# Mutating a nanobody against a restriction enzyme subunit

The target comes from subunit R of a *Gracilibacillus boraciitolerans* type I restriction-modification system: MAALGKFRLFAETMTKYILAFEEVDEPYGMSQVDRLRLLYQEQVLSRSINELFQMIRMSGNKATHEALYGTVEEAKIIHRTAYQLATWYMEVYGDWNFEVPPPIKTQKILN

The starting nanobody is: QVQLQESGGGLVQAGGSLRLSCAASGNDYGPNRMGWYRQAPGKEREFVAAIYIRGRSNYADSVKGRFTISRDNAKNTVYLQMNSLKPEDTAVYYCASNRPDYWGQGTQVTVSS

Here is the predicted structure of the unmutated complex.
Amino acid sequence: MAALGKFRLFAETMTKYILAFEEVDEPYGMSQVDRLRLLYQEQVLSRSINELFQMIRMSGNKATHEALYGTVEEAKIIHRTAYQLATWYMEVYGDWNFEVPPPIKTQKILN
Amino acid sequence: QVQLQESGGGLVQAGGSLRLSCAASGNDYGPNRMGWYRQAPGKEREFVAAIYIRGRSNYADSVKGRFTISRDNAKNTVYLQMNSLKPEDTAVYYCASNRPDYWGQGTQVTVSS
Repeated sequence: MAALGKFRLFAETMTKYILAFEEVDEPYGMSQVDRLRLLYQEQVLSRSINELFQMIRMSGNKATHEALYGTVEEAKIIHRTAYQLATWYMEVYGDWNFEVPPPIKTQKILN
Repeated sequence: QVQLQESGGGLVQAGGSLRLSCAASGNDYGPNRMGWYRQAPGKEREFVAAIYIRGRSNYADSVKGRFTISRDNAKNTVYLQMNSLKPEDTAVYYCASNRPDYWGQGTQVTVSS
């Protein structure tokens, strides 16, 4: 329960930083649902990234048949979702000048 | 999976201009940040320019004022307008997107004296 609140705060903080970085005007009293709607309408978020943010925003609202397992399993899913968002954020907004791009992708072919 | 295709390279005289294009196609992750790196023979690959989905851009000091990056979001295409080209700009230019492990095959730009 406390962990879900931290993931929601993390996601809200991230969307506020994205709005500021992309210079999208934030109306007074904006909620997370409003921030996500605006970011999606302005094409800052793809459909898939918006869905990850929506999963975190709505966390804790779903009932499950296995309350204890559903709570633990929900926390695992939201943790992975938050990790995916953090990875995406660093890929988009991370410092390109500091990162040395990897070489052209090469895959080993295993027969 | 983002696929990137560069075009527009070639041979040009010093002081001339070229326009590079990079078309992105792909999956659920749109290319929020697109940009260009370049690599001259015997040198490390270096950052040239980047542009974000709403038009915010940045440039390496060596190209500021001469190069302009732009994008057409309807086409998922980024352009690099290169003016006042110098022999030092000779390199293979690579397009890159959000995912740093994905970039194109590169396009050769050669600037002759």

Numbering runs sequentially along each chain. The target site includes an acidic stretch at Glu22–Glu23, a loop around Val44 and a helical surface from Trp88 to Glu99. No binding has been measured; all structures and effects here are model predictions. Mutations are always in the nanobody, and each variant is compared with the baseline, the best design so far.

## CDR1 and CDR3 at the helical surface

What happens with Arg33→Asp in CDR1 and Pro100→Ile in CDR3? Predicted affinity is far lower, with no reliable binding mode. Arg33 had hydrogen-bonded to the backbone of target Glu91, Val92 and Gly94, while Pro100 rested against Glu91. Aspartate cannot donate those bonds, a plausible cause, though the mutations are not separated.

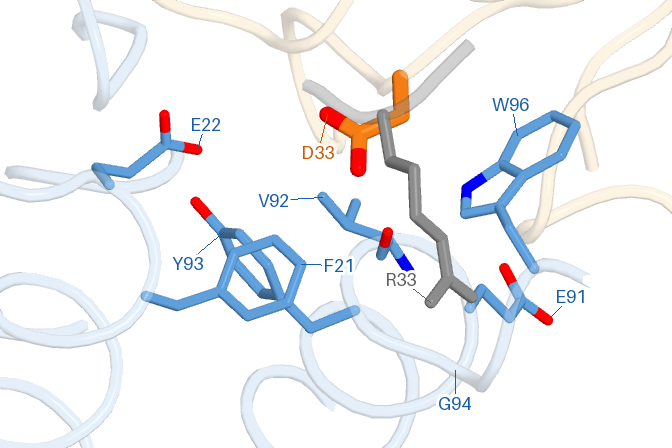
Arg33→Asp near target Glu91, Val92 and Gly94, with the old side chain gray, the new one orange and target residues blue. Only one of the repeated predictions is pictured each time, with dashes for its possible hydrogen bonds; the text counts only contacts that most of the models share.

How does Arg99→Phe in CDR3 fare? It is predicted to be neutral. The pose moves, but phenylalanine lies against target Glu91 as arginine did, suggesting that this contact needs no positive charge.

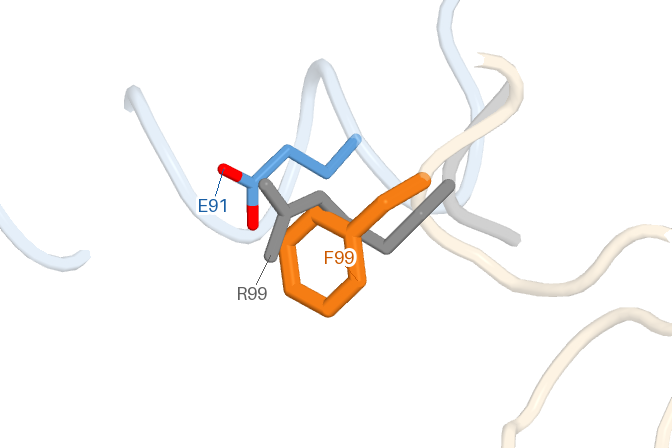
Arg99→Phe beside target Glu91.

What about Arg33→Gln with Tyr102→Asn in CDR3? The pair is expected to reduce affinity. Gln33 gives up arginine's backbone hydrogen bonds and instead touches target Phe98, while Asn102 loses tyrosine's contact with target Lys105. Either loss could be responsible.

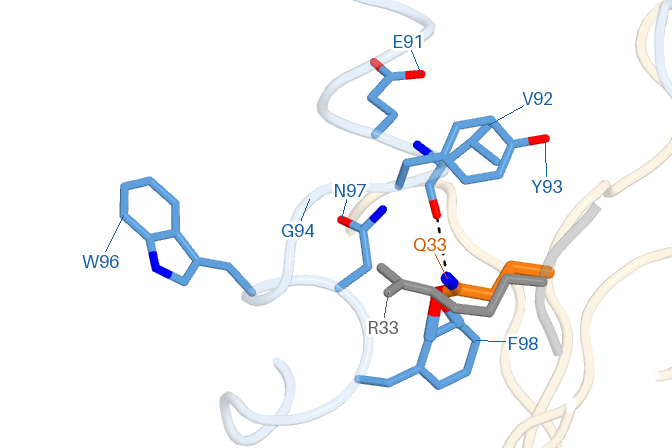
Arg33→Gln among target Glu91, Val92, Trp96 and Phe98.

## Around the rim of the site

What follows from Gly30→Ala, Arg56→Ile and Asp101→Gln, one in each CDR? Predicted affinity is about the same. Ile56 trades a hydrogen bond to the backbone of target Phe21 for packing against Glu22 and Glu23, which may compensate. Nanobody positions 30 and 101 make little or no contact in either form.

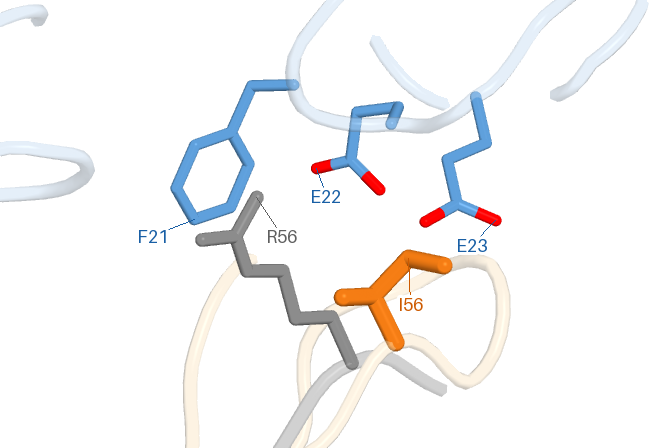
Arg56→Ile beside target Phe21, Glu22 and Glu23.

Does Tyr29→Val in CDR1 make a difference? It is expected to leave affinity essentially unchanged. Tyrosine only grazed target Ser46 and Ser48, so valine's lack of contact probably costs little.

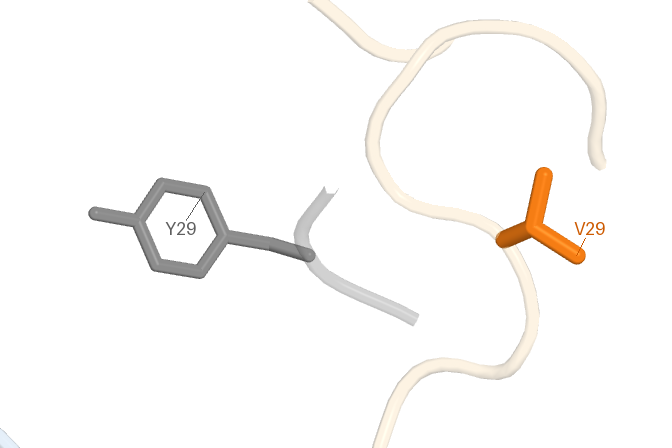
Tyr29→Val, with the old binder overlaid on the new pose and no target residue near enough to draw.

## The surface around target Tyr93 and Trp96

What does Tyr52→Leu in CDR2 do? Predicted affinity is higher, and this variant becomes the baseline. Tyrosine sat against target Phe21, Val92 and Tyr93; leucine meets Glu22, Tyr93 and Trp96. As the nanobody resettles, its Arg33 gains a salt bridge to target Asp95, and its Arg56 reaches target Glu23 and Trp96. A wholly nonpolar side chain may suit this aromatic patch better than one bearing a hydroxyl.

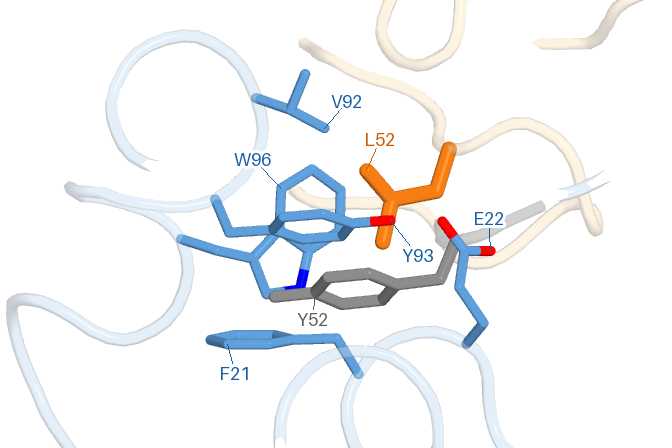
Tyr52→Leu among target Phe21, Glu22, Val92, Tyr93 and Trp96.

How does Ala50→Tyr in CDR2 compare? It is predicted to be deleterious. Both side chains touch target Trp96, but with tyrosine, nanobody Arg56 and Asn58 lose that residue and the salt bridge from Arg33 disappears. The bulky ring probably displaces its neighbors.

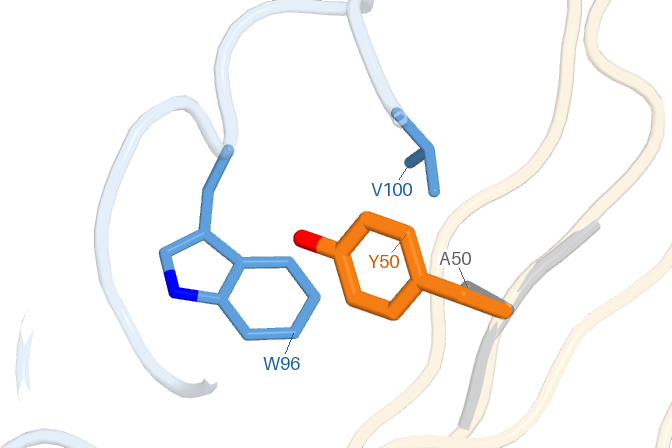
Ala50→Tyr near target Trp96 and Val100, with the old binder overlaid on the new pose.

What is the effect of Arg33→Glu alone? Predicted affinity falls sharply, and the model finds no dependable pose. Arginine had hydrogen-bonded to the backbone of target Val92 and paired with Asp95. Glutamate offers no donor and would likely repel Asp95. Together with the aspartate and glutamine variants, this points to a need for a long, positive donor.

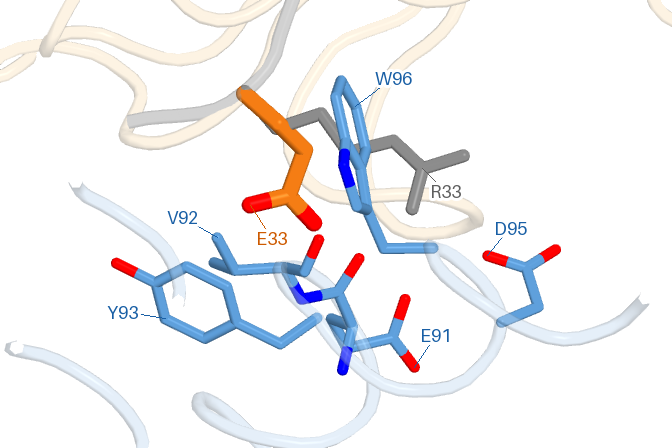
Arg33→Glu, overlaid on the earlier pose, near target Val92, Asp95 and Trp96.

## CDR2 and the flanking loops

What comes of Leu52→Phe, Ile53→Tyr and Arg54→Ala, all in CDR2? They are expected to reduce affinity greatly, leaving no credible complex. Leu52 had lain against target Tyr93 and Trp96, and Ile53 against Val44. Arg54 had hydrogen-bonded to target Glu22 and formed a salt bridge with Glu42. Removing such a well-connected side chain is a likely cause, though it is not isolated.

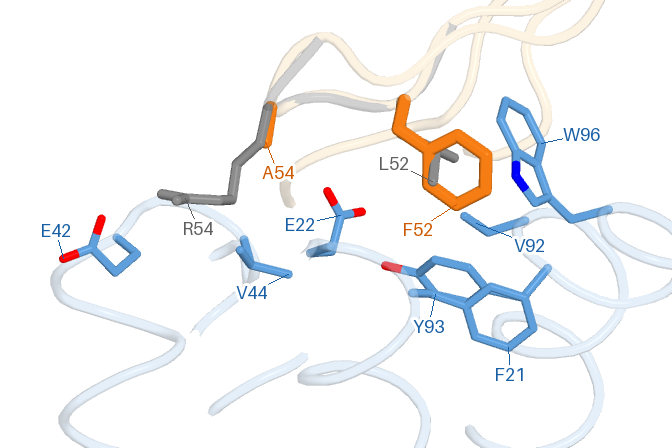
Leu52→Phe and Arg54→Ala, overlaid on the earlier pose, near target Glu22, Glu42, Val44 and Tyr93.

And Leu52→Phe with Asp28→Thr in CDR1 and Ser57→Ala in CDR2? This combination is predicted to be neutral. Phe52 returns to tyrosine's old contacts and the salt bridge from Arg33 goes, while nanobody Tyr29 gains a backbone hydrogen bond to target Ser46, perhaps offsetting the loss. Positions 28 and 57 remain peripheral. Phenylalanine can thus be tolerated, casting suspicion on the previous variant's other mutations.

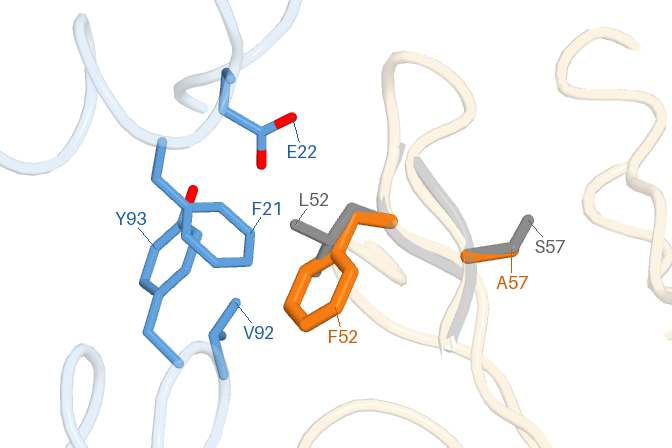
Leu52→Phe and Ser57→Ala, with the old binder overlaid on the new pose, showing target Phe21, Glu22, Val92 and Tyr93.

What results from Ile51→Val in CDR2 with Arg99→Pro? Predicted affinity hardly moves. Either residue at position 51 just brushes target Trp96. Pro99 replaces faint contacts with target Glu91 and Asp95 by packing against Trp88 and Val92, with no evident net gain.

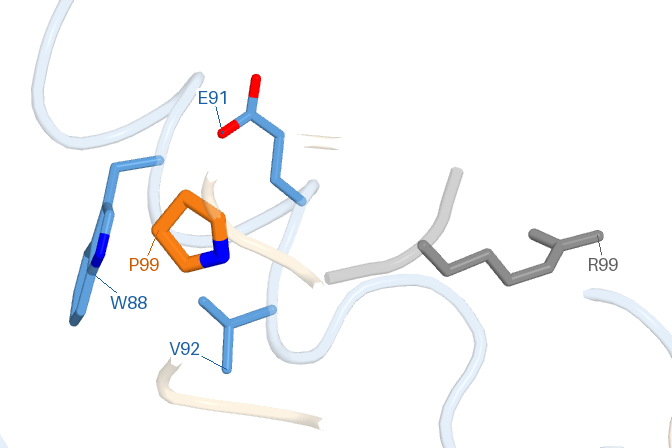
Arg99→Pro near target Trp88, Glu91 and Val92, with the old binder overlaid on the new pose.

## The Val44 loop and the helical surface

How do Gly30→Trp, Ser57→Ala and Pro100→Arg fare together? They are expected to enhance affinity, and all three join the baseline. Neither Gly30 nor Pro100 had a lasting contact. Trp30 now covers target Gln43, Leu45 and Ser46, while Arg100 hydrogen-bonds to the backbone of target Glu91 and pairs with Asp95. Position 57 stays marginal. Added buried surface and complementary charge could both contribute.

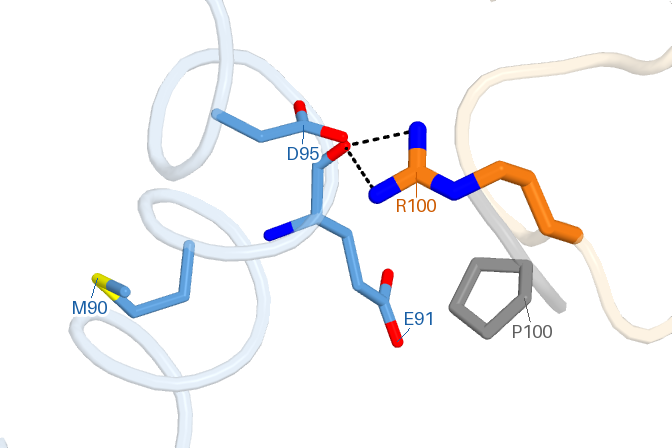
Pro100→Arg beside target Met90, Glu91 and Asp95.

What about Asn32→Leu in CDR1 with Leu52→Asn and Arg56→Asn? Predicted affinity is much lower, and no convincing pose emerges. Leucine cannot reproduce Asn32's hydrogen bond to the backbone of target Val44. Asn52 brings a polar group to the aromatic patch, and Asn56 lacks the charge that now pairs Arg56 with target Glu23. Their individual costs are unknown.

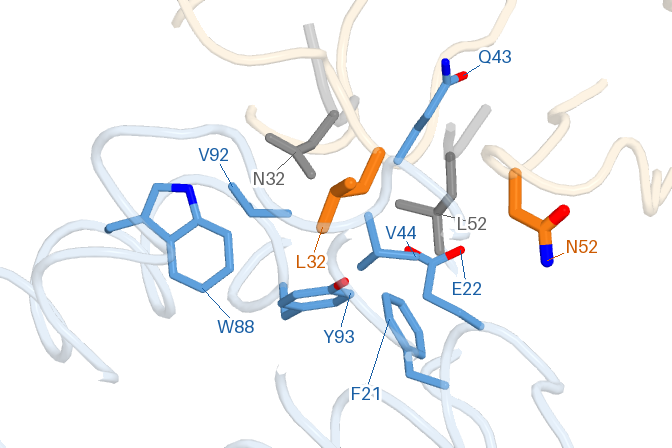
Asn32→Leu and Leu52→Asn near target Val44, Trp88, Val92 and Tyr93.

Does Ile53→Leu matter? It is predicted to be deleterious. Leucine keeps target Val44 and adds Gln43, but the pose changes: nanobody Trp30 leaves target Leu45, and Arg100 loses its hydrogen bond to target Glu91. Isoleucine's branching may help position the surrounding contacts.

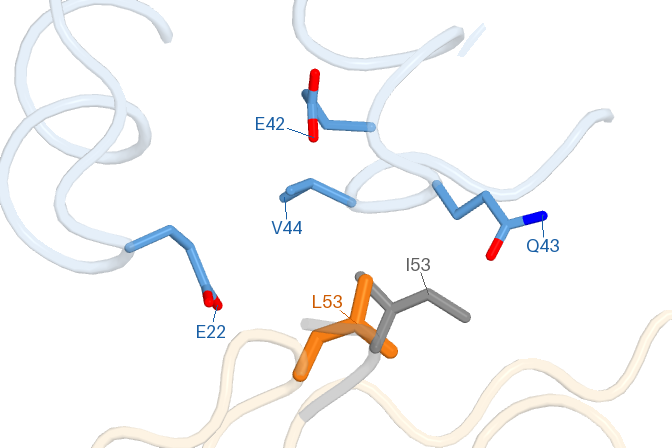
Ile53→Leu near target Glu42, Gln43 and Val44.

## The acidic borders and nearby positions

What do Tyr59→Phe in CDR2 and Arg99→Asn bring? Predicted affinity is higher, and both are carried into the baseline. Position 59 has no stable target contact before or after, and Asn99 touches target Glu91 as arginine did. The contacts do not explain the gain.

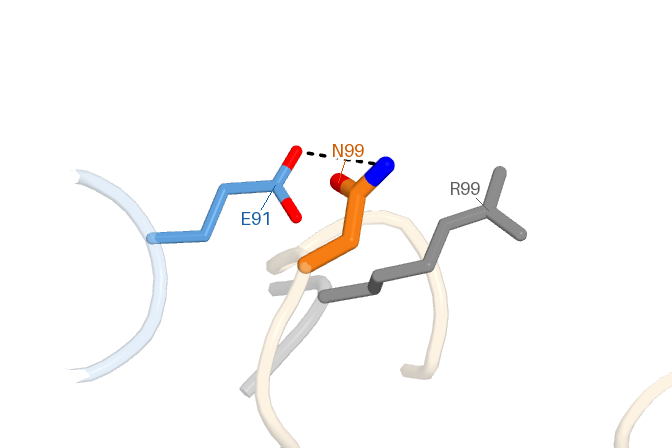
Arg99→Asn beside target Glu91.

How does Trp30→Asn with Asn58→Glu in CDR2 turn out? A large reduction in affinity is expected. Asn30 loses tryptophan's packing and its hydrogen bond to the backbone of target Gln43. Glu58 still touches target Trp96, but nanobody Arg33 loses both its hydrogen bond and its salt bridge. Since earlier designs managed with glycine at position 30, negative charge near target Asp95 and Glu99 may add to the damage.

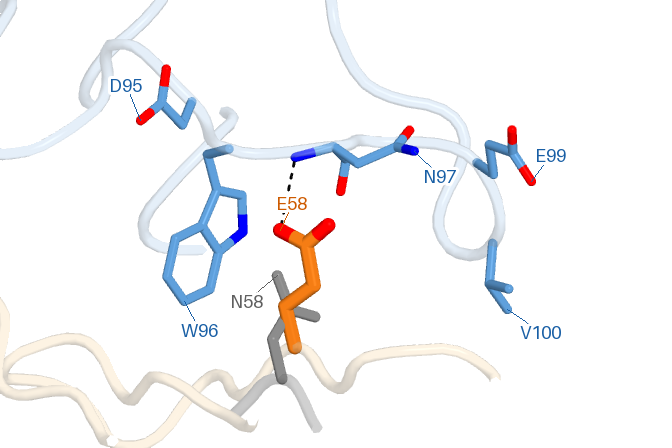
Asn58→Glu near target Asp95, Trp96 and Glu99.

What happens with Arg54→Thr and Arg56→Tyr? The pair is predicted to be strongly deleterious, yielding no trustworthy pose. The arginines had formed salt bridges with target Glu42 and Glu23, respectively, and neither replacement is charged. Isoleucine was tolerated at position 56 in an earlier setting, so losing Arg54 may matter more.

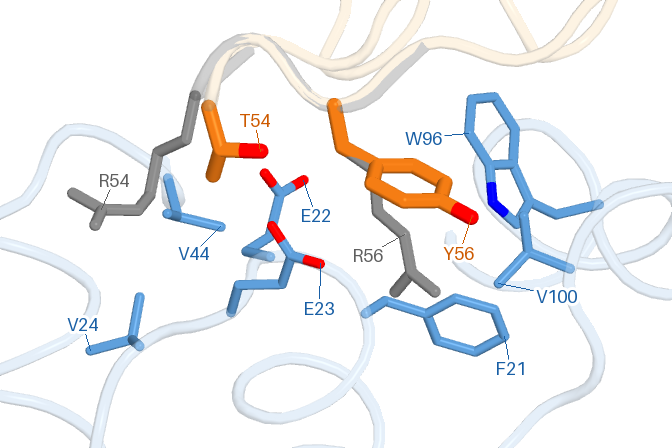
Arg54→Thr and Arg56→Tyr, overlaid on the earlier pose, near target Phe21, Glu22, Glu23 and Val44.

## What this target wants

The best design carries Gly30→Trp, Tyr52→Leu, Ser57→Ala, Tyr59→Phe, Arg99→Asn and Pro100→Arg. Its interface is confidently modelled, and its predicted affinity is far higher than at the start.

Its sequence is: QVQLQESGGGLVQAGGSLRLSCAASGNDYWPNRMGWYRQAPGKEREFVAAILIRGRANFADSVKGRFTISRDNAKNTVYLQMNSLKPEDTAVYYCASNNRDYWGQGTQVTVSS

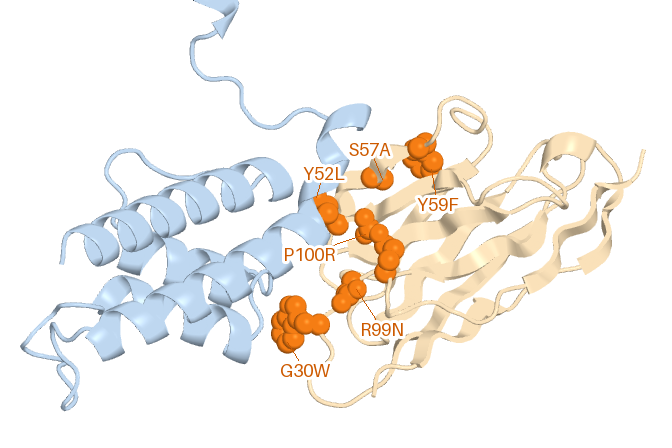
The final complex, with the target pale blue, the nanobody pale orange and side chains that differ from the start as orange spheres.

The predictions favor arginines facing the target's acidic residues and exposed backbone. The case is clearest for nanobody Arg33 at target Val92 and Asp95. Combined mutations also support Arg54 at target Glu42, Arg100 at Asp95 and, less firmly, Arg56 at Glu23.

Between these charges, the models favor a close fit: nanobody Leu52 against the aromatic patch, a small Ala50 against target Trp96, and Ile53 against target Val44. Nanobody Trp30 and Asn32 appear to hold the Val44 loop through packing and hydrogen bonds, although neither is tested alone. Positions 29 and 99 accept varied side chains.

The predictions argue against acidic residues at nanobody position 33 and possibly 58, bulk at 50, leucine at 53, and removing the arginine at 54.